Substitutions in a minibinder for Oleomonas cavernae cellulose synthase

The target is cellulose synthase from Oleomonas cavernae, possibly a single domain of it: MDHLLAEAPGRSLAYHAGRHASLQWRAFVAALARTLYDNAEDGDADAFLREVGTNMARALPLPQVATLEELEAAMNAKWADLDWGWVRLREGTGDVGIVHGATPTGFAEDTGGTWGRASVPLLEGLYTEWFAAQQGPSHLAVSLVGERAEPLHLRYGR

The starting design is a 75-residue minibinder: HDTPEEKKQKAKIEKEVLALALQISAVLFGPGIPPSRNLQYIQAKPAMAGMSLEEMRAYKEKMKARLEEAKKAKQ

Modelled complex:
């Protein structure tokens, strides 16, 4: 049994990320995500979730800030308050990199992983709106880089 | 797609847009925030990627309007 604990770093992170979701909401969120993807084409489901994310961002407004560091701090204040993990922002060549760790996903009630999947378009819409609210150009958006992973890698750009 | 003349005009407009971004930032938040940290600059830079010359001209005018609105807010 002790050698199983030697694999602990990755398992501990996944375990703690899953436990951020409130017990009273886990079954509901998992069922909602599954029902959405079962009853809509994937593109339509993703678009709906991006709209939910947009509305979530509008309900969680950030102050107007001058620097990328200040934006990161403002975002992290919201994530810490919600227990939705953490974010890092980095200027790239022609974009802004976004790394978001410890989302409230991966809990046992999400048997098909559909809430975990749903969290990606949700965050794409949310981050797109947060950047737009900083007077960002309307044609820039946030999208997943590569495959869903822990942490998530997203980018703000065209 | 771009001719050499179009590339030259795009580069000129890009510099003008980035200068406008820094001016907007200076009006709203005070001078002295370098491009590498400046959120207005950092957002404007990728906005122009892939734009046609016509789109860049329109974007420059939008940035000029944003600068004037920022100045009015400070009056």
């Amino acid at each position: 049994m002790d050698h199983l604990l030697a694999e602990a770093p990755g398992r501990s992170l996944a375990y703690h990320a899953g436990r951020h979701a409130s017990l009273q909401w886990r079954a509901f969120v998992a069922a909602l995500a599954r029902t959405l993807y079962d009853n809509a084409e994937d593109g339509d489901a993703d678009a709906f979730l991006r709209e939910v994310g947009t509305n979530m961002a509008r309900a969680l407004p950030l102050p107007q800030v001058a620097t990328l560091e200040e934006l990161e701090a403002a975002m992290n204040a919201k994530w810490a308050d919600l227990d939705w993990g953490w974010v890092r922002l980095r200027e790239g060549t022609g974009d802004v990199g976004i790394v978001h760790g410890a989302t409230p996903t991966g809990f046992a009630e999400d048997t098909g992983g559909t809430w975990g999947r749903a969290s990606v378009p949700l965050l794409e819409g949310l981050y797109t709106e947060w950047f737009a609210a900083q007077q960002g150009p309307s044609h820039l958006a946030v999208s997943l880089v590569g495959e869903r992973a822990e942490p998530l890698h997203l980018r703000y750009g065209r | 797609h771009d001719t050499p003349e179009e590339k030259k005009q795009k580069a000129k407009i890009e510099k003008e847009v980035l200068a406008l971004a820094l001016q907007i930032s200076a009006v709203l938040f005070g001078p002295g925030i370098p491009p590498s940290r400046n959120l207005q600059y950092i957002q404007a830079k990728p906005a122009m990627a892939g734009m046609s010359l016509e789109e860049m001209r329109a974007y420059k005018e939008k940035m000029k309007a944003r600068l004037e609105e920022a100045k009015k807010a400070k009056q």

All structures and outcomes here come from prediction, and no affinity has been measured.

The first round makes the binder substitutions F29N, R37F, L39R and K62S, and there is reason to expect much weaker binding. In the starting design, F29 rests against the target's Q64, V65 and A66, while R37 and L39 form backbone hydrogen bonds with its L68 and A66. The variant cannot be placed reliably on the target. Putting a charge where L39 meets the target's nonpolar L71 is a plausible cause, and the starting design remains the current lead.

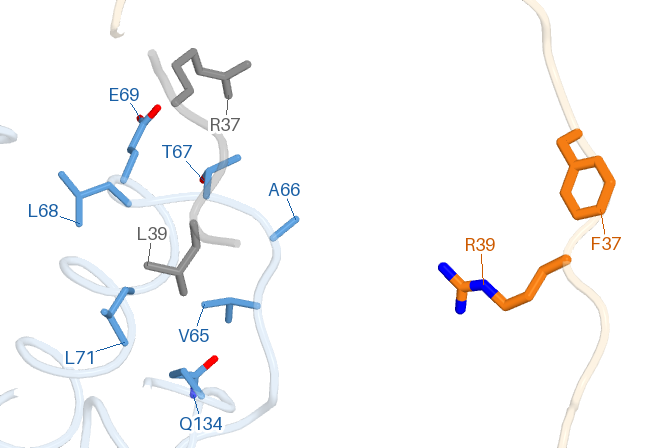
L39R and R37F, overlaid on the earlier pose near target A66, L68 and L71, with old side chains gray, new ones orange and target residues blue. Throughout, dashed lines are the polar contacts of just the one model drawn; only those that persist from model to model count as bonds in the text.

It seems that R37F, L39D and P46E, placed together in the current lead, are very unfavorable to predicted binding. Again no dependable pose emerges. Both L39 and P46, which lies against the target's G94 and L140, become acidic, and burying carboxylates near leucines would be costly. R37F is shared with the previous round, however, and may contribute.

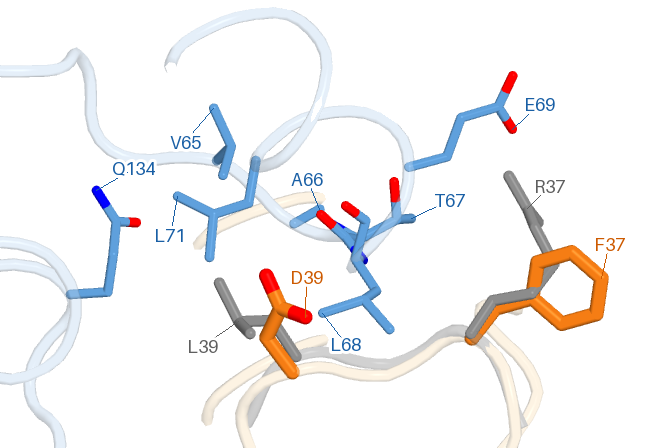
R37F and L39D, overlaid on the earlier pose near target T67, L68 and L71.

Modeling suggests that, upon I33S, R37N, G50V and K62R, the binder loses affinity. N37 preserves the backbone bond to the target's L68, but the small S33 only grazes T67, which isoleucine covered. V50 gains contact with the target's R158 and binder K45 pairs with E91, yet binder A47 and A49 lose their backbone bonds to H139 and R158. The bulkier valine may be distorting its loop.

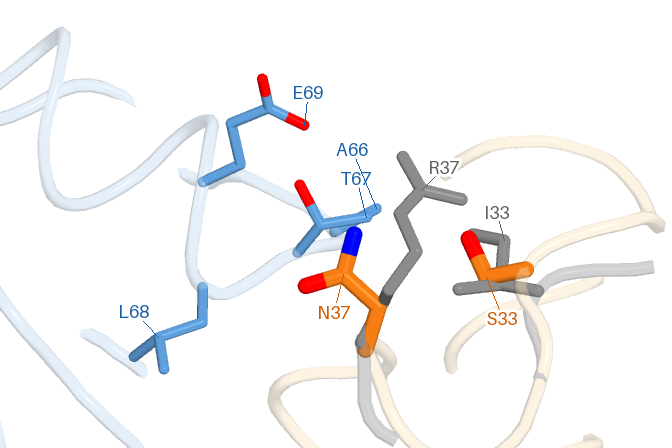
R37N and I33S beside target A66, T67, L68 and E69.

Here N38V, Q43R and A49I sharply lower predicted binding, leaving the binder's position uncertain. In the current lead, Q43 hydrogen-bonds to the target's Y156 and to the backbone of its Q134 and G136. A longer, charged arginine may not fit that space, although the other substitutions could share the blame.

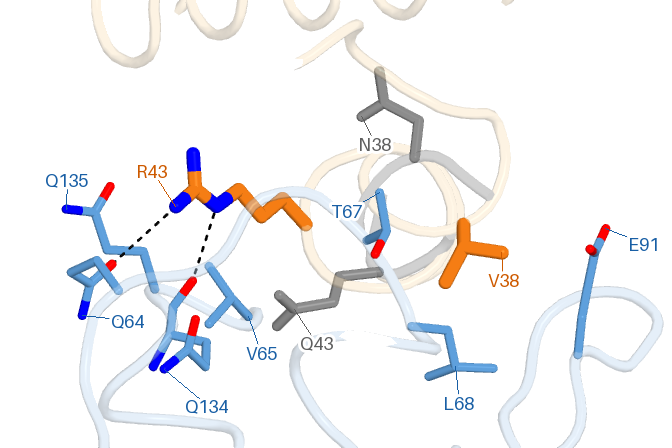
Q43R and N38V, with target residues including V65, T67, Q134 and Q135.

F29H, S36E and P46L together probably improve binding in the model. H29 keeps the contacts of phenylalanine, and E36, like serine, hardly reaches the target's E91. The clearest difference is at binder position 46, where leucine retains the target's G94 and exchanges L140 for D95 and Y156. Replacing proline may also steady the binder's second helix. Although binder I42 slips off the target's L68, this variant becomes the current lead.

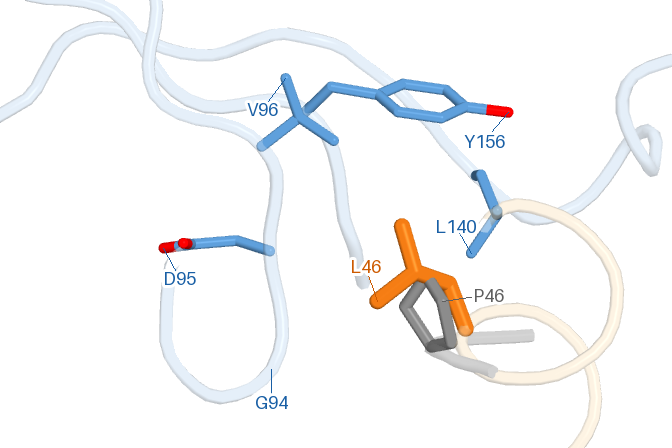
P46L among target G94, D95, V96, L140 and Y156.

The next round brings I33Y, R37L and A47S, which can be expected to weaken binding. Y33 lies more fully against the target's A66 and T67, whereas L37 gives up packing on T67 and keeps only the backbone bond to L68. S47 touches P137 and bonds to H139 just as alanine does. The loss at position 37 may matter, but the contacts offer no firm explanation.

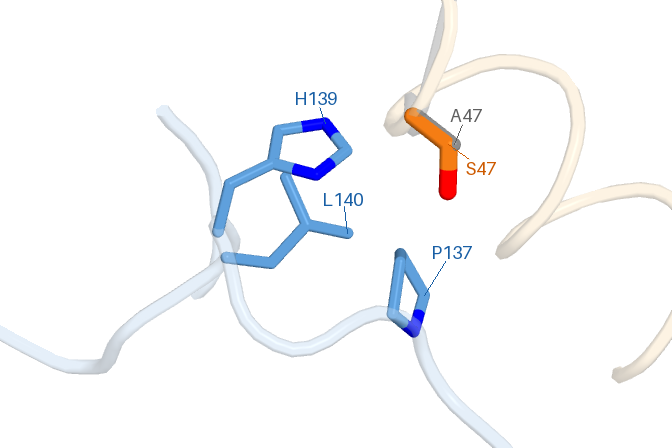
A47S beside target P137, H139 and L140.

In the current lead, H29F, R37S, L46P and K62L appear highly unfavorable to modeled binding. No reliable complex is predicted. F29 and P46 merely restore starting residues that were compatible with docking, so suspicion falls on the other substitutions. Serine may be too short to cover the target's T67, while binder position 62, with no lasting target contact, could act through the fold.

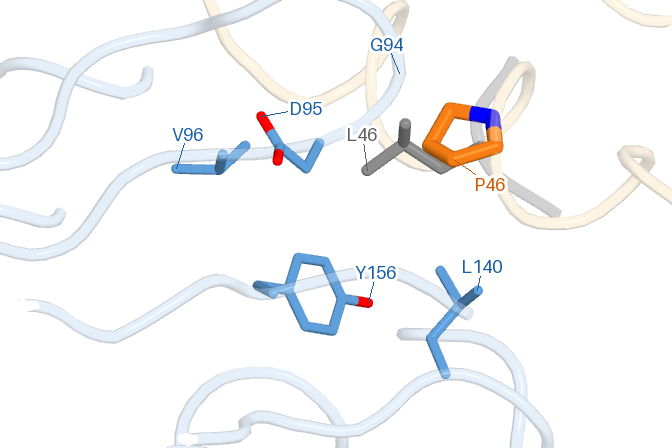
L46P, overlaid on the earlier pose near target G94, D95, L140 and Y156.

With Q43M and A49N, modeling suggests that the binder gains affinity. Methionine gives up glutamine's hydrogen bonds and lies along the target's Q134, Q135 and G136, where a flexible, uncharged chain may fit well. N49 forms a backbone bond to the target's R158. Nearby, binder Q40 bonds to the backbone of Q134, I42 returns to L68, and K45 forms a salt bridge with E91. The benefit may thus be spread along the helix, and both substitutions enter the current lead.

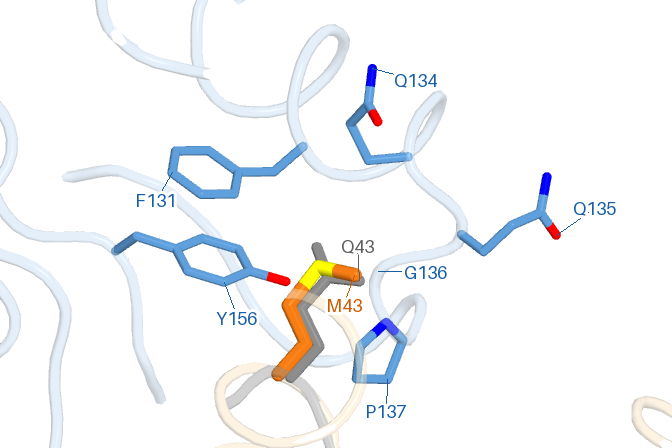
Q43M beside target F131, Q134, Q135, G136, P137 and Y156.

Here R37N, Q40S and L46T keep predicted binding about steady. N37 trades arginine's salt bridge with the target's E69 for hydrogen bonds to the backbone of L68 and E69. S40 no longer reaches Q134, while T46 fits against D95, L140 and Y156. Gains and losses may cancel, and the current lead is unchanged.

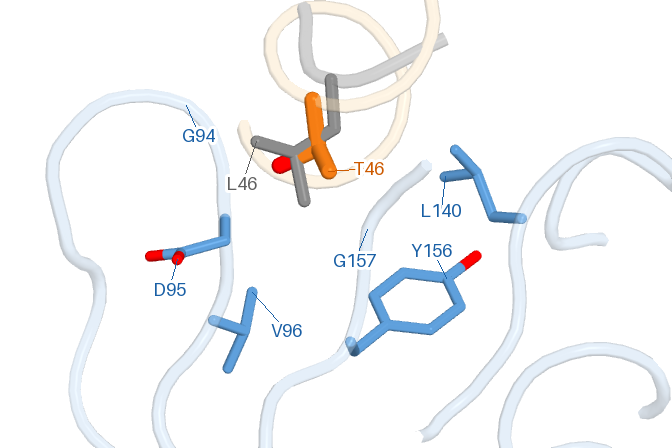
L46T among target G94, D95, L140 and Y156.

K45R and A47K probably impair binding severely, according to the prediction. R45 maintains the salt bridge with the target's E91, but K47, though still against P137, loses the backbone bond to H139. Farther away, binder H29 separates from the target's Q64 and V65. One reading is that a long, charged side chain at position 47 shifts the whole binder, though arginine's part is not tested separately.

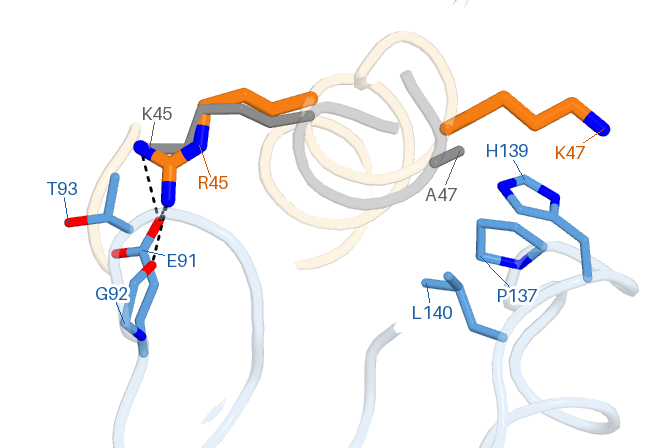
A47K and K45R near target E91, P137 and H139.

There is reason to expect that H29Q and L46F make binding weaker. Q29 stays against the target's V65 and A66, with its hydrogen bond moving from the backbone of V65 to that of Q64. F46 leaves the target's Y156 and reaches toward E91 and V96. The site may be too tight for a phenyl ring, or position 29 may miss its flat aromatic surface.

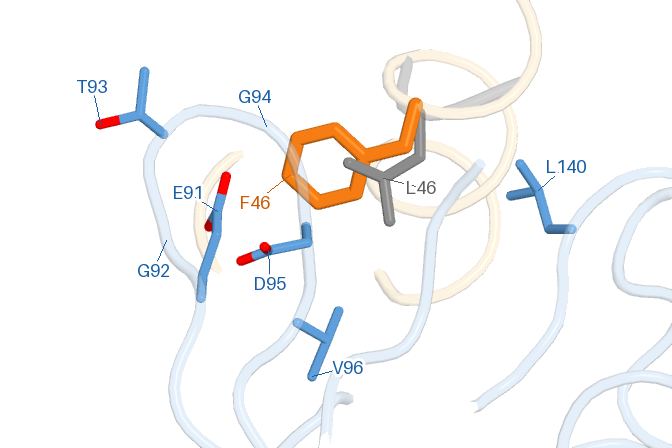
L46F beside target E91, G94, D95 and V96.

It seems that Q40H, M43H and N49Q, introduced into the current lead, are unfavorable to predicted binding. H43 hydrogen-bonds to the target's Y156 and Q134 backbone, and Q49 adds contact with G94. However, H40 lacks glutamine's bond to Q134, and binder H29 withdraws from Q64 and V65. New bonds at one site evidently need not repay losses elsewhere.

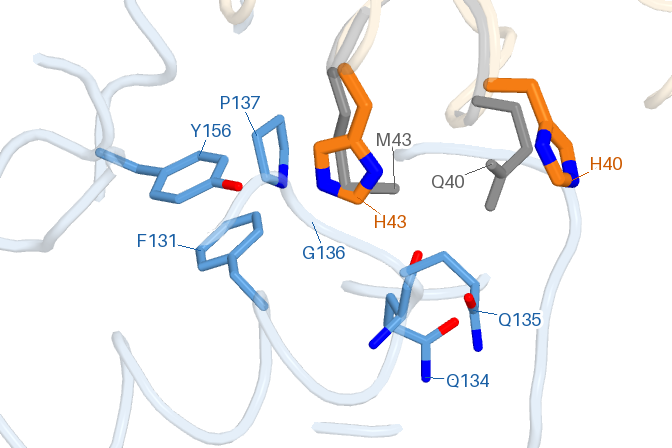
M43H and Q40H near target Q134, G136, P137 and Y156.

Upon H29F, L46V, A47G and R57K, the modeled binder gains affinity. F29 covers the target's Q64, V65 and A66 without histidine's hydrogen bond, and V46 exchanges Y156 for L140. G47 gives up packing on P137 but retains the backbone bond to H139. K57 has no persistent target contact, and N49 loses its bond to R158. Smaller residues at 46 and 47 may let the helix seat more comfortably, though no substitution can be credited alone. All four pass into the current lead.

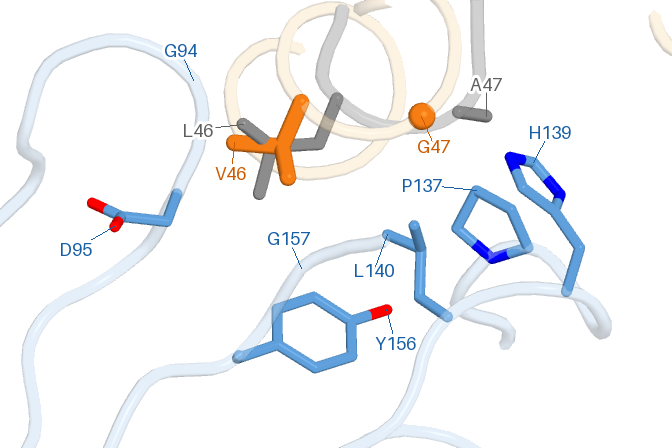
L46V and A47G near target G94, D95, P137, H139 and L140.

Here F29K and L39A lower predicted binding greatly. A39 preserves the backbone bond to the target's A66 and still touches T67, but cannot reach L71 or Q134. K29 remains beside V65 and A66 and bonds to the backbone of Q64, and binder R66 gains a bond to the backbone of Q135. These polar contacts apparently cannot replace the hydrophobic bulk of leucine and phenylalanine.

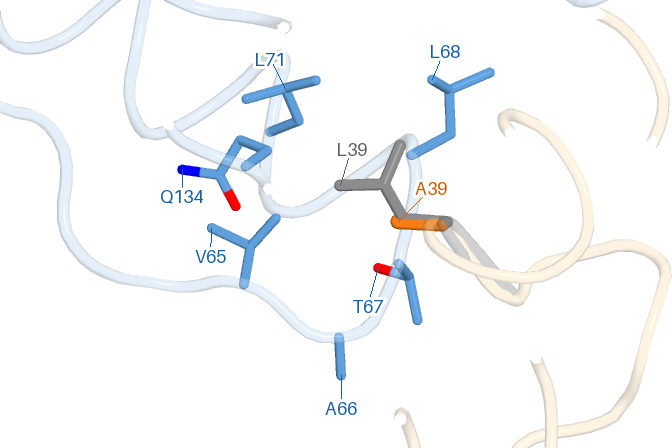
L39A near target A66, T67, L71 and Q134.

Q40A, V46P and N49A probably impair binding in the model. A40 cannot make glutamine's bond to the target's Q134, while A49 exchanges contact with G94 for a backbone bond to R158. P46 touches the same residues as valine, yet neighboring K45 loses its salt bridge with the target's E91, perhaps because proline alters the helix.

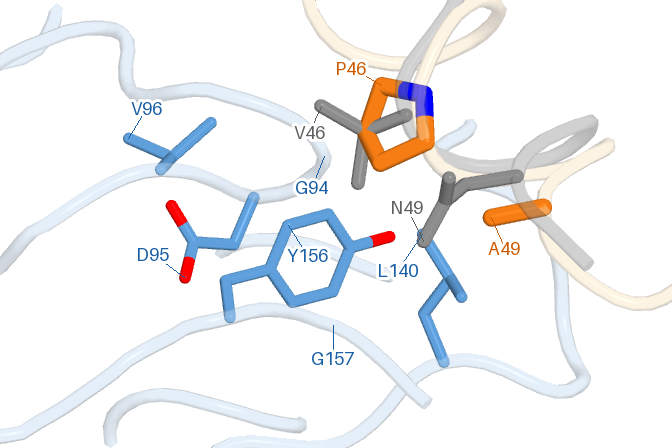
V46P and N49A near target G94, D95 and L140.

Q40F, combined with V46P and N49A, is also expected to make binding weaker than in the current lead. F40 lies against the target's Q135 instead of bonding to Q134, and the salt bridge from binder K45 is again absent. Only position 40 differs from the preceding round, so an aromatic ring there does not rescue the combination.

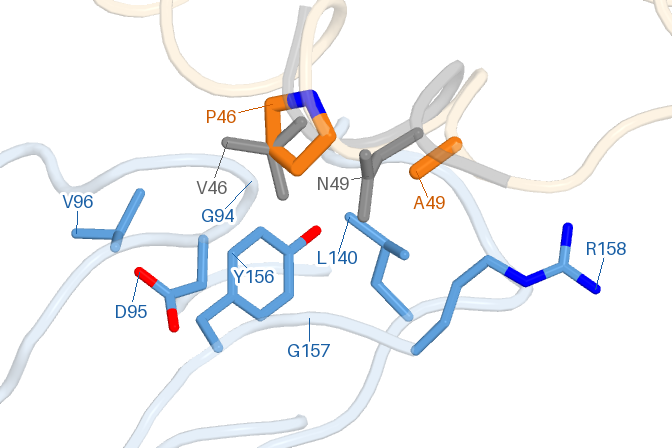
V46P and N49A near target G94, D95, L140 and R158.

The best design comes from the thirteenth round and is predicted to bind far better than the start, with a confidently modeled interface. Its net substitutions are S36E, Q43M, P46V, A47G, A49N and R57K, and its sequence is: HDTPEEKKQKAKIEKEVLALALQISAVLFGPGIPPERNLQYIMAKVGMNGMSLEEMKAYKEKMKARLEEAKKAKQ

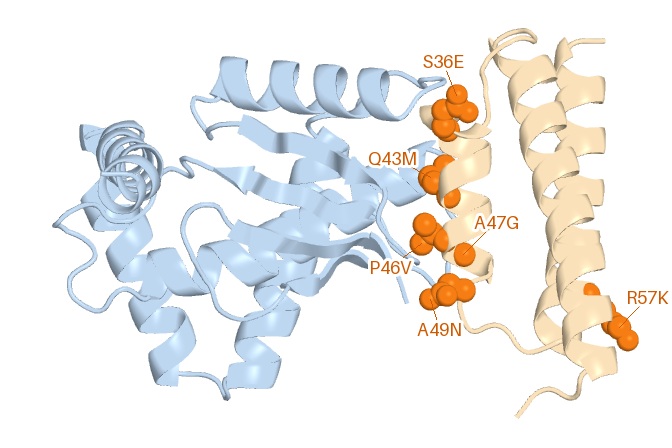
The final complex, with the target pale blue, the binder pale orange and side chains that differ from the start as orange spheres.

Against the target's stretch from Q64 to L71, the predictions favor a ring at binder position 29, backbone hydrogen bonds from 37 and 39, and leucine at 39 to reach L71 and Q134. Every variant replacing that leucine is predicted to be much weaker, though always alongside other substitutions. Position 37 seems to need a polar side chain that can cover T67, such as arginine or asparagine.

Along the rest of the binder's second helix, the predictions favor glutamine at 40 for the target's Q134 backbone, isoleucine at 42 for L68, methionine at 43 for Q134, G136 and Y156, and lysine at 45 for E91. Position 46 suits a compact side chain such as valine against G94, D95 and L140, and 47 a very small residue whose backbone can bond to H139. Binder N49 on the target's G94, E55 paired with R158 and Y59 on P137 complete the interface. The predictions discourage charge or a shortened side chain at 39, arginine at 43, proline, phenylalanine or glutamate at 46, and a long, charged residue at 47.